Student: The target is a bacterial nucleotidyltransferase domain-containing protein.

Target sequence: MVRELEKLHSAGLVTASRQGNQIHYQANPDNPVFLELVAIVRKTFGIADHLRAALMPFSDRLQQAFIYGSIAKGTANTSSDIDLMLIGEGVSYSEVMERMIPLEELLGRTINPTLYSPADWVAKLKAGNSFVLRVNEQDKIKII

Starting minibinder: RPRRLYTLEITYKGHEFTLTFDEDSGEIILRASSSDEETREVARAFFARLFRPLFRRRRRRRQ

Computed backbone of the complex, before any changes:
């Protein structure tokens, strides 16, 4: 289950220590693959950071924004799509896509936003809509 | 340039936790939302999966 972390530790690529409710991992900067480790971590962490920045102009109008699908489940590869849920009022799909298209080029991945008003999201949950139920129940990376 | 800290707020297998990455130092902090050992164990599993591509790169060269 944590074999990947054990391999990194035994190879001298990371160290780990526990500090209360936190576990601290430190990539070894003296290891020749340090930049490769940083790049992998930046690629996954950077997706959320870039999305948050791009969505900031809408933040007053978004009640929720989160990544779902393969990235959130940890099953993505480097070309997997970014499935993005947006729940908000007064935000148009075209406004969102204006901000997402430059990110697609930067990240090398397609971004698939889905947009619901808060009322419509709640109504679809209550009605048992299969897509909305499935997304609501699955793993998520919170953006807003 | 502003600090290069990245934070993921994650719900994974019914558990909530955060991961913070300091790009400059290479430090990664995993913080469970509760002190529950199960939540920390699940969070470690999620974090470990991020490095799967590193261990699979040699197979790509054979394609």
């Amino acid at each position: 289950m944590v074999r990947e972390l054990e391999k990194l530790h035994s190879a001298g690529l990371v160290t780990a220590s526990r500090q209360g409710n936190q576990i601290h991992y430190q990539a070894n900067p003296d290891n020749p693959v340090f930049l490769e480790l940083v790049a992998i971590v930046r690629k996954t962490f950077g997706i959320a950071d870039h999305l948050r920045a791009a969505l900031m102009p809408f933040s007053d109008r978004l009640q929720q924004a989160f990544i779902y699908g393969s990235i959130a489940k940890g099953t993505a590869n480097t070309s997997s799509d970014i499935d993005l849920m947006l729940i908000g009022e007064g935000v148009s799909y075209s406004e969102v896509m204006e901000r997402m298209i430059p990110l697609e080029e930067l990240l090398g991945r397609t971004i698939n936003p889905t947009l619901y008003s808060p009322a419509d999201w709640v109504a679809k949950l209550k009605a048992g809509n299969s897509f909305v139920l499935r997304v609501n129940e699955q793993d998520k990376i919170k953006i807003i | 340039r502003p600090r290069r800290l990245y934070t993921l707020e994650i719900t994974y297998k019914g558990h909530e936790f955060t991961l913070t990455f300091d790009e400059d130092s290479g430090e990664i902090i995993l913080r469970a939302s509760s002190s529950d050992e199960e939540t920390r164990e699940v969070a470690r599993a999620f974090f470990a999966r991020l490095f799967r591509p590193l261990f699979r790169r040699r197979r790509r060269r054979r394609q």

Tutor: The structures and binding outcomes here are all computer predictions, not measurements.

Student: What happens to binding when binder arginine 44 changes to glutamine?

Tutor: It likely stays put. In the binder's helix, Arg44 rests against target Ile23. Glutamine keeps that contact, reaches target Val2 and hydrogen-bonds to Tyr25, but these additions bring no clear gain, so the mutation is not kept.

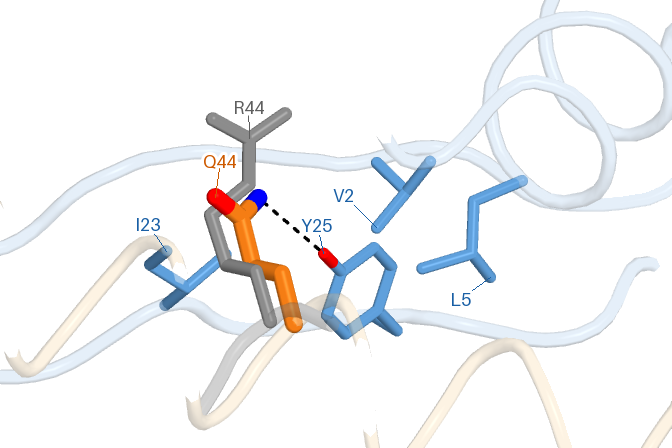
Arginine 44 to glutamine, with the old side chain gray, the new one orange, and target Val2, Ile23 and Tyr25 blue. The close-ups each come from a single predicted structure, whose polar contacts are dashed; a bond that most other predictions lack is treated as absent in the text.

Student: Is arginine 49 to lysine with leucine 50 to asparagine an improvement over the parent sequence, our best so far?

Tutor: No, it is a predicted setback. Binder Arg49 hydrogen-bonds to the backbone of target Gly74, and binder Leu50 lies against target Thr44. The variant cannot be placed reliably, so its contacts are unknown and neither mutation can be singled out.

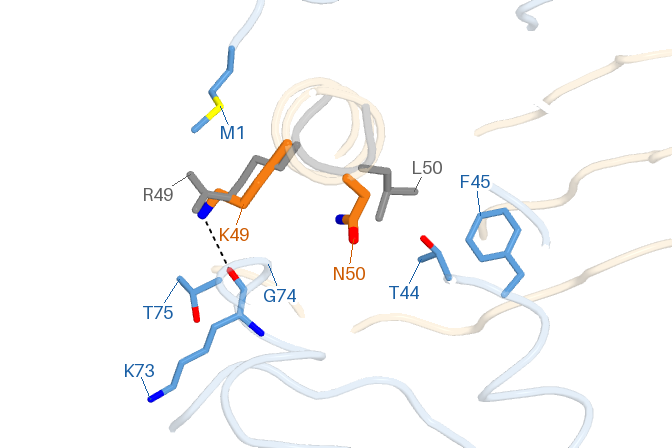
Arginine 49 to lysine and leucine 50 to asparagine, near target Thr44 and Gly74.

Student: Does alanine 45 to tryptophan with phenylalanine 46 to valine enhance binding?

Tutor: No, it reduces predicted binding. The original helix residues only graze target Val2 and Ala72, respectively, and the variant's placement is uncertain. Such different side-chain sizes might disturb the helix's packing, but the contacts offer little explanation.

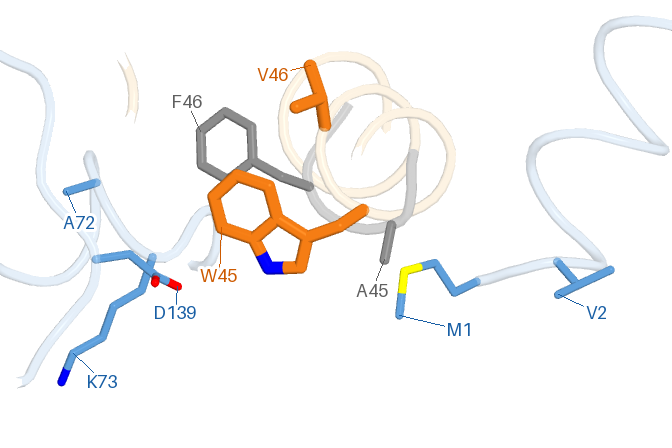
Alanine 45 to tryptophan and phenylalanine 46 to valine, near target Val2 and Ala72.

Student: Evaluate arginine 31 to glutamate together with leucine 54 to alanine.

Tutor: The pair probably underperforms the parent sequence. Binder Arg31, on the third strand, touches target Gln22, while binder Leu54 nestles against Glu36, Leu37 and Ile40 on a target helix. No dependable arrangement emerges, and this step cannot separate the mutations.

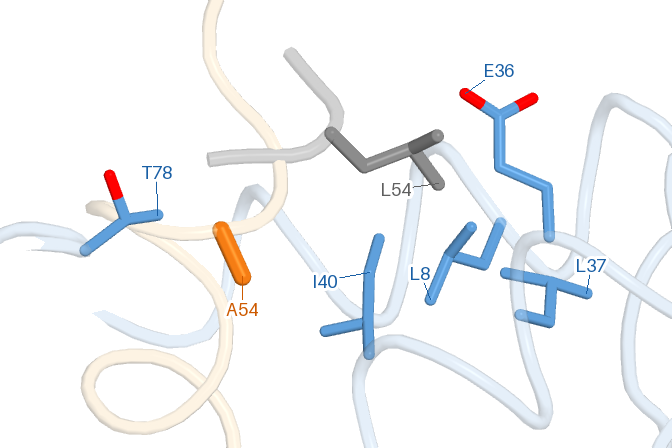
Leucine 54 to alanine, overlaid on the earlier design's pose, near target Glu36, Leu37 and Ile40.

Student: What happens with leucine 54 to alanine alone?

Tutor: Binding likely goes down, so this mutation is harmful by itself. The new contacts are uncertain, but alanine is presumably too short to cover the hydrophobic surface of target Leu37 and Ile40. Leucine stays.

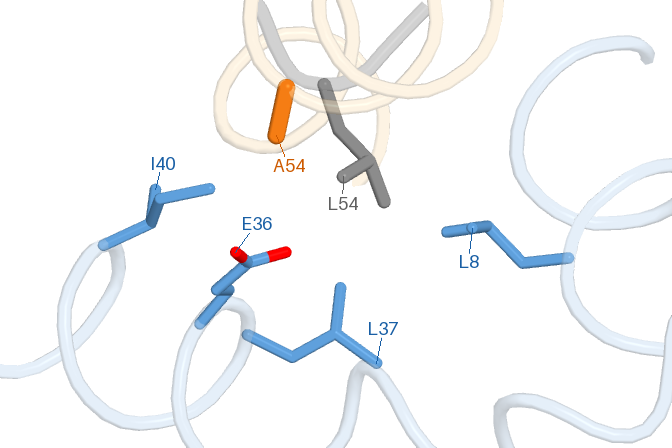
Leucine 54 to alanine, with target Leu8, Glu36, Leu37 and Ile40.

Student: Is lysine 13 to glycine with arginine 49 to alanine an improvement?

Tutor: No, it is predicted to be worse. Binder Lys13, in a loop, makes a backbone hydrogen bond to target Asp139, and binder Arg49 meets target Gly74. Glycine may loosen the loop and alanine may lack reach, but there is no trustworthy complex to confirm either idea.

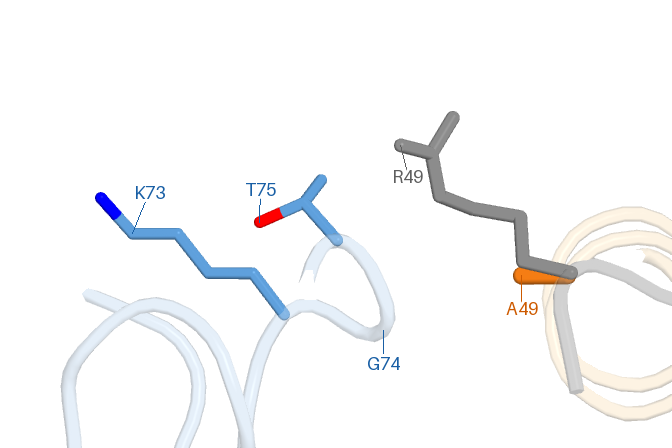
Arginine 49 to alanine, beside target Lys73, Gly74 and Thr75.

Student: Does leucine 30 to phenylalanine with phenylalanine 47 to leucine enhance binding?

Tutor: No, binding is expected to weaken. Both original residues touch target Tyr25, with Leu30 also meeting target Ile23 and Phe47 meeting target Leu5. The swap leaves the binder's position unresolved. Since composition is unchanged, the location of each shape probably matters.

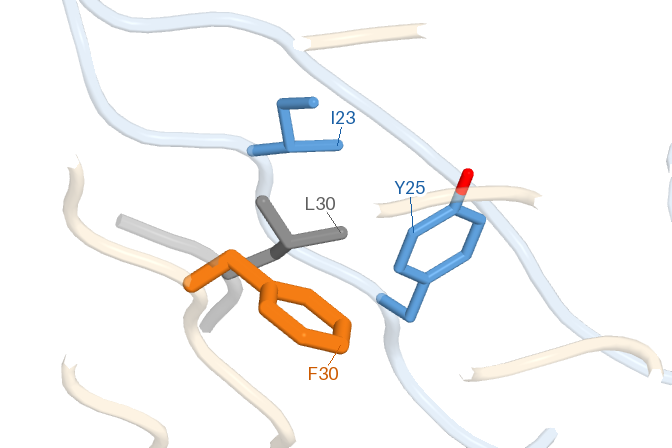
Leucine 30 to phenylalanine, beside target Ile23 and Tyr25.

Student: How does isoleucine 29 to leucine compare with the parent sequence?

Tutor: It probably matches it. Either side chain on this strand lies against target Gln22 and His24, suggesting that the branching matters little. Some contacts shift elsewhere, and the starting design remains the parent sequence.

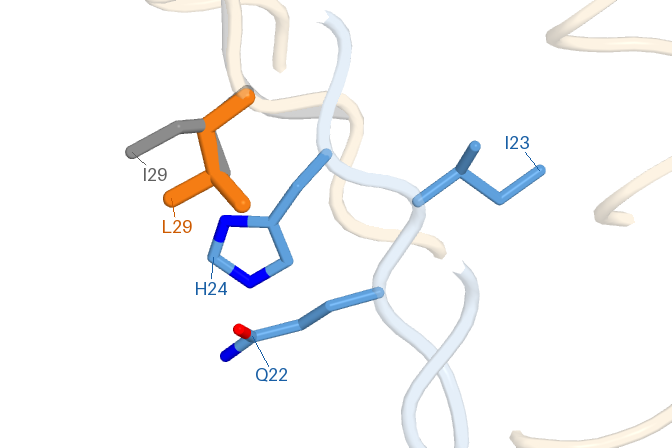
Isoleucine 29 to leucine, beside target Gln22 and His24.

Student: What happens to binding with arginine 49 to glutamine?

Tutor: It likely goes up, and the mutation is carried forward. Glutamine still touches target Gly74, though arginine's hydrogen bond is gone. A neutral side chain may sit more comfortably near the target's positive Lys73, but the contacts alone do not explain the gain.

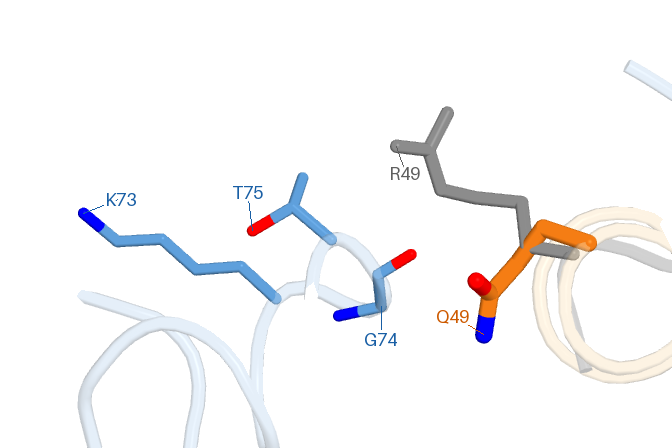
Arginine 49 to glutamine, beside target Lys73 and Gly74.

Student: Is glutamate 9 to valine with alanine 32 to leucine an improvement?

Tutor: No, it is a large predicted setback. Binder Glu9 pairs backbone to backbone with target Lys142, as binder Ala32 does with target Asn21. The variant has no reliable placement. Losing a negative charge near Lys142 or crowding the binder's loop could each be responsible.

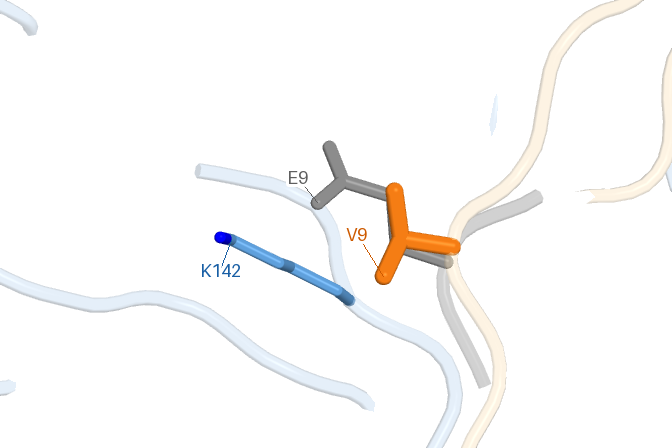
Glutamate 9 to valine, beside target Lys142.

Student: Does alanine 48 to glutamate enhance binding?

Tutor: Yes, it enhances predicted binding and joins the parent sequence. Local chemistry does not explain this: the helix position gives up target Val2 and Leu5 and brings a negative charge near target Glu4. The benefit may come from shifts elsewhere, as binder Tyr6 gains target Val41 and binder Phe21 trades target Phe45 for Phe34 and Leu37.

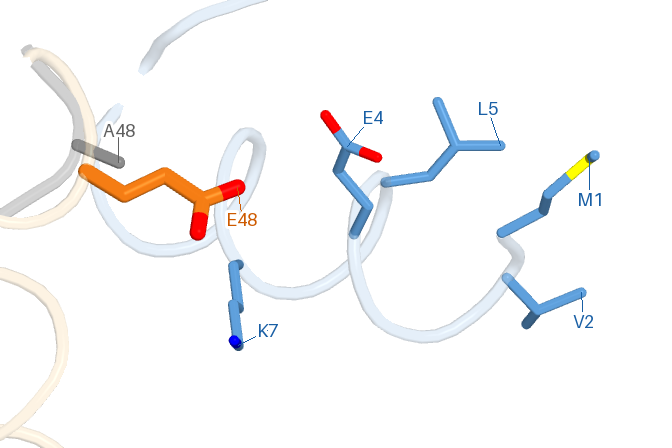
Alanine 48 to glutamate, near target Val2, Glu4 and Leu5.

Student: Evaluate tyrosine 6 to histidine together with lysine 13 to glycine.

Tutor: The pair probably underperforms the parent sequence by a wide margin. Binder Tyr6, on the first strand, covers target Val41, Arg42 and Phe45 and hydrogen-bonds to Arg42. Histidine retains only Phe45, while glycine preserves the backbone bond to target Asp139. That suggests the tyrosine matters, though a looser loop could contribute.

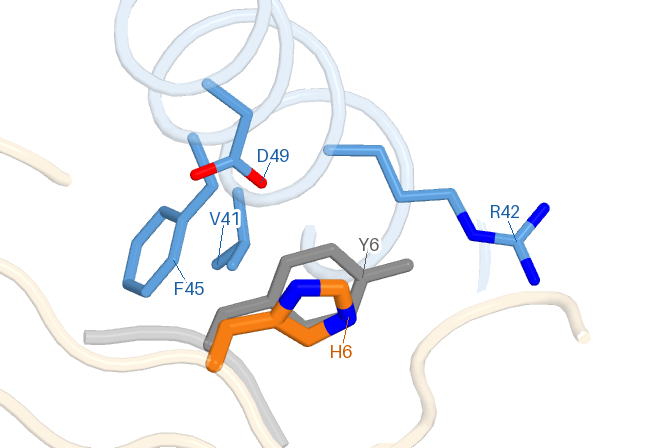
Tyrosine 6 to histidine, near target Val41, Arg42 and Phe45.

Student: What happens with arginine 44 to glutamate?

Tutor: Binding likely drops sharply. In the current parent sequence, Arg44 forms a salt bridge with target Glu4. Glutamate loses it and touches target Leu5 instead. Neutral glutamine is tolerated in the starting design, so the trouble may be negative charge accumulating near target Glu4 and binder Glu48.

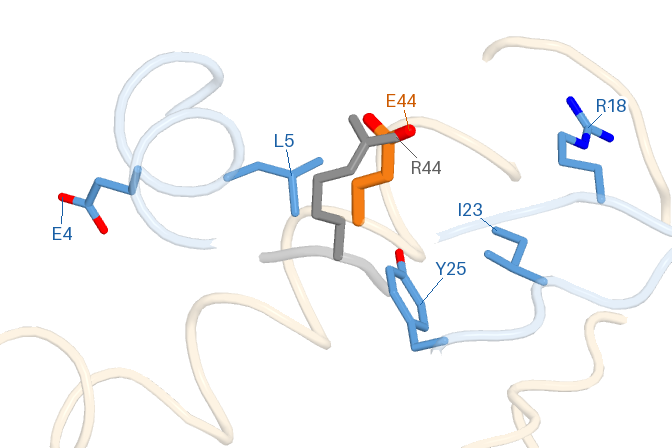
Arginine 44 to glutamate, near target Glu4 and Leu5.

Student: Is isoleucine 10 to alanine with alanine 32 to serine an improvement?

Tutor: Yes, a predicted improvement, and both are kept. Binder position 10 only brushes target Lys140 and Ile141 before and after, while serine preserves alanine's backbone hydrogen bonds to target Asn21. These similar contacts reveal neither the reason nor which mutation helps.

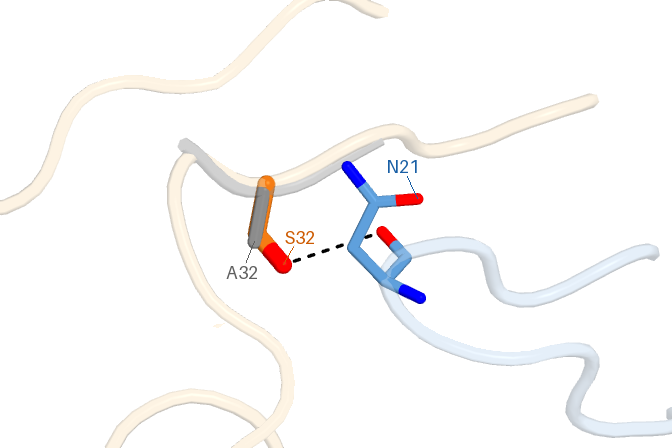
Alanine 32 to serine, beside target Asn21.

Student: Does glutamate 27 to leucine with arginine 40 to tyrosine enhance binding?

Tutor: Yes, modelled binding improves, and both carry forward. Binder position 27 makes little contact either way. Binder Arg40 sits near the like-charged target Arg18, whereas tyrosine lies against Arg18 and Ile23, and binder Glu37 regains a salt bridge with Arg18. Relief of repulsion is plausible, though this step isolates neither mutation.

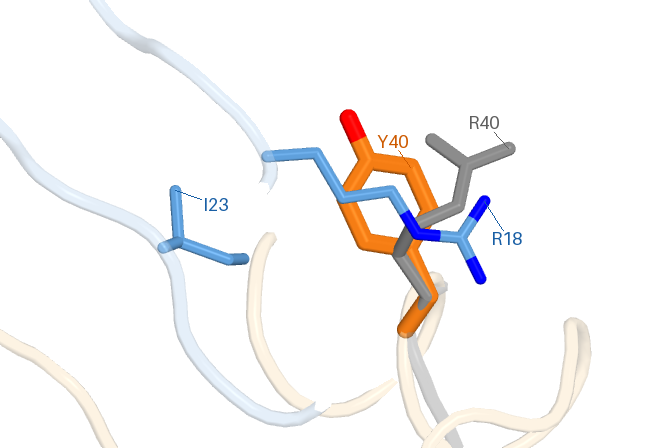
Arginine 40 to tyrosine, beside target Arg18 and Ile23.

Student: How does tyrosine 12 to methionine compare with the parent sequence?

Tutor: It probably falls far short, so tyrosine stays. Binder Tyr12 only skims target Asp139, and methionine actually makes closer contact, so that does not explain the loss. The ring may support the binder's shape, since binder Ile28 and Pro53 lose their contacts with target Leu37 and Ile40, respectively.

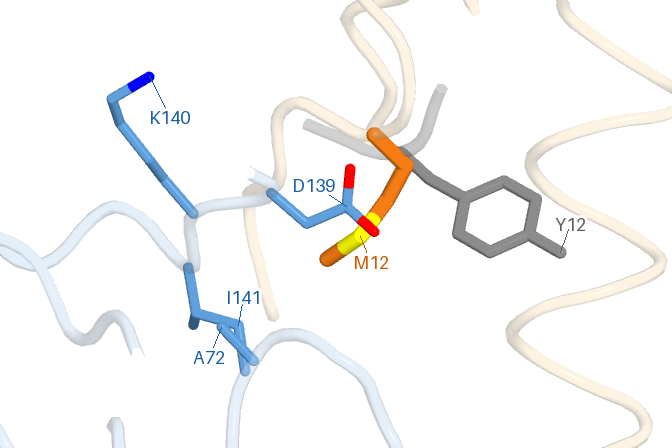
Tyrosine 12 to methionine, near target Asp139, Lys140 and Ile141.

Student: Which design comes out best overall?

Tutor: The one carrying Ala10, Leu27, Ser32, Tyr40, Glu48 and Gln49. It is predicted to bind far better than the start, with a confidently modelled interface.

Final sequence: RPRRLYTLEATYKGHEFTLTFDEDSGLIILRSSSSDEETYEVARAFFEQLFRPLFRRRRRRRQ

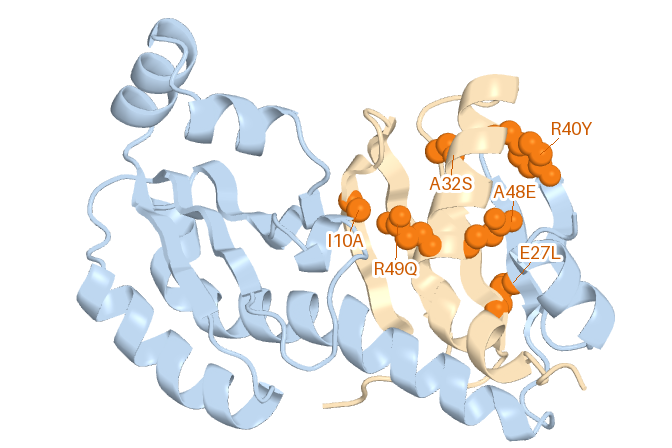
The final complex, with the target pale blue, the binder pale orange and side chains that differ from the start as orange spheres.

Student: What does this target want from a binder?

Tutor: The predictions favor backbone pairing along two stretches: binder residues 9 and 11 with target Lys142 and Lys140, and binder residues 26, 28, 30 and 32 with the target from Ala27 back to Asn21. Large hydrophobic or aromatic side chains at binder Tyr6, Phe21, Phe51 and Leu54 cover the target's helical surface around Leu37, Ile40 and Val41, with the most direct evidence for Leu54. Binder Leu30 and Phe47 meet target Tyr25.

Around that core, they favor a binder with tyrosine at 12, glutamate at 48 and glutamine at 49. Small residues at 10 and 32, leucine at 27 and tyrosine at 40 are supported only as pairs. They argue against shortening Leu54 to alanine, placing a negative charge at 44, or trading the Tyr12 ring for methionine, however little it seems to touch the target.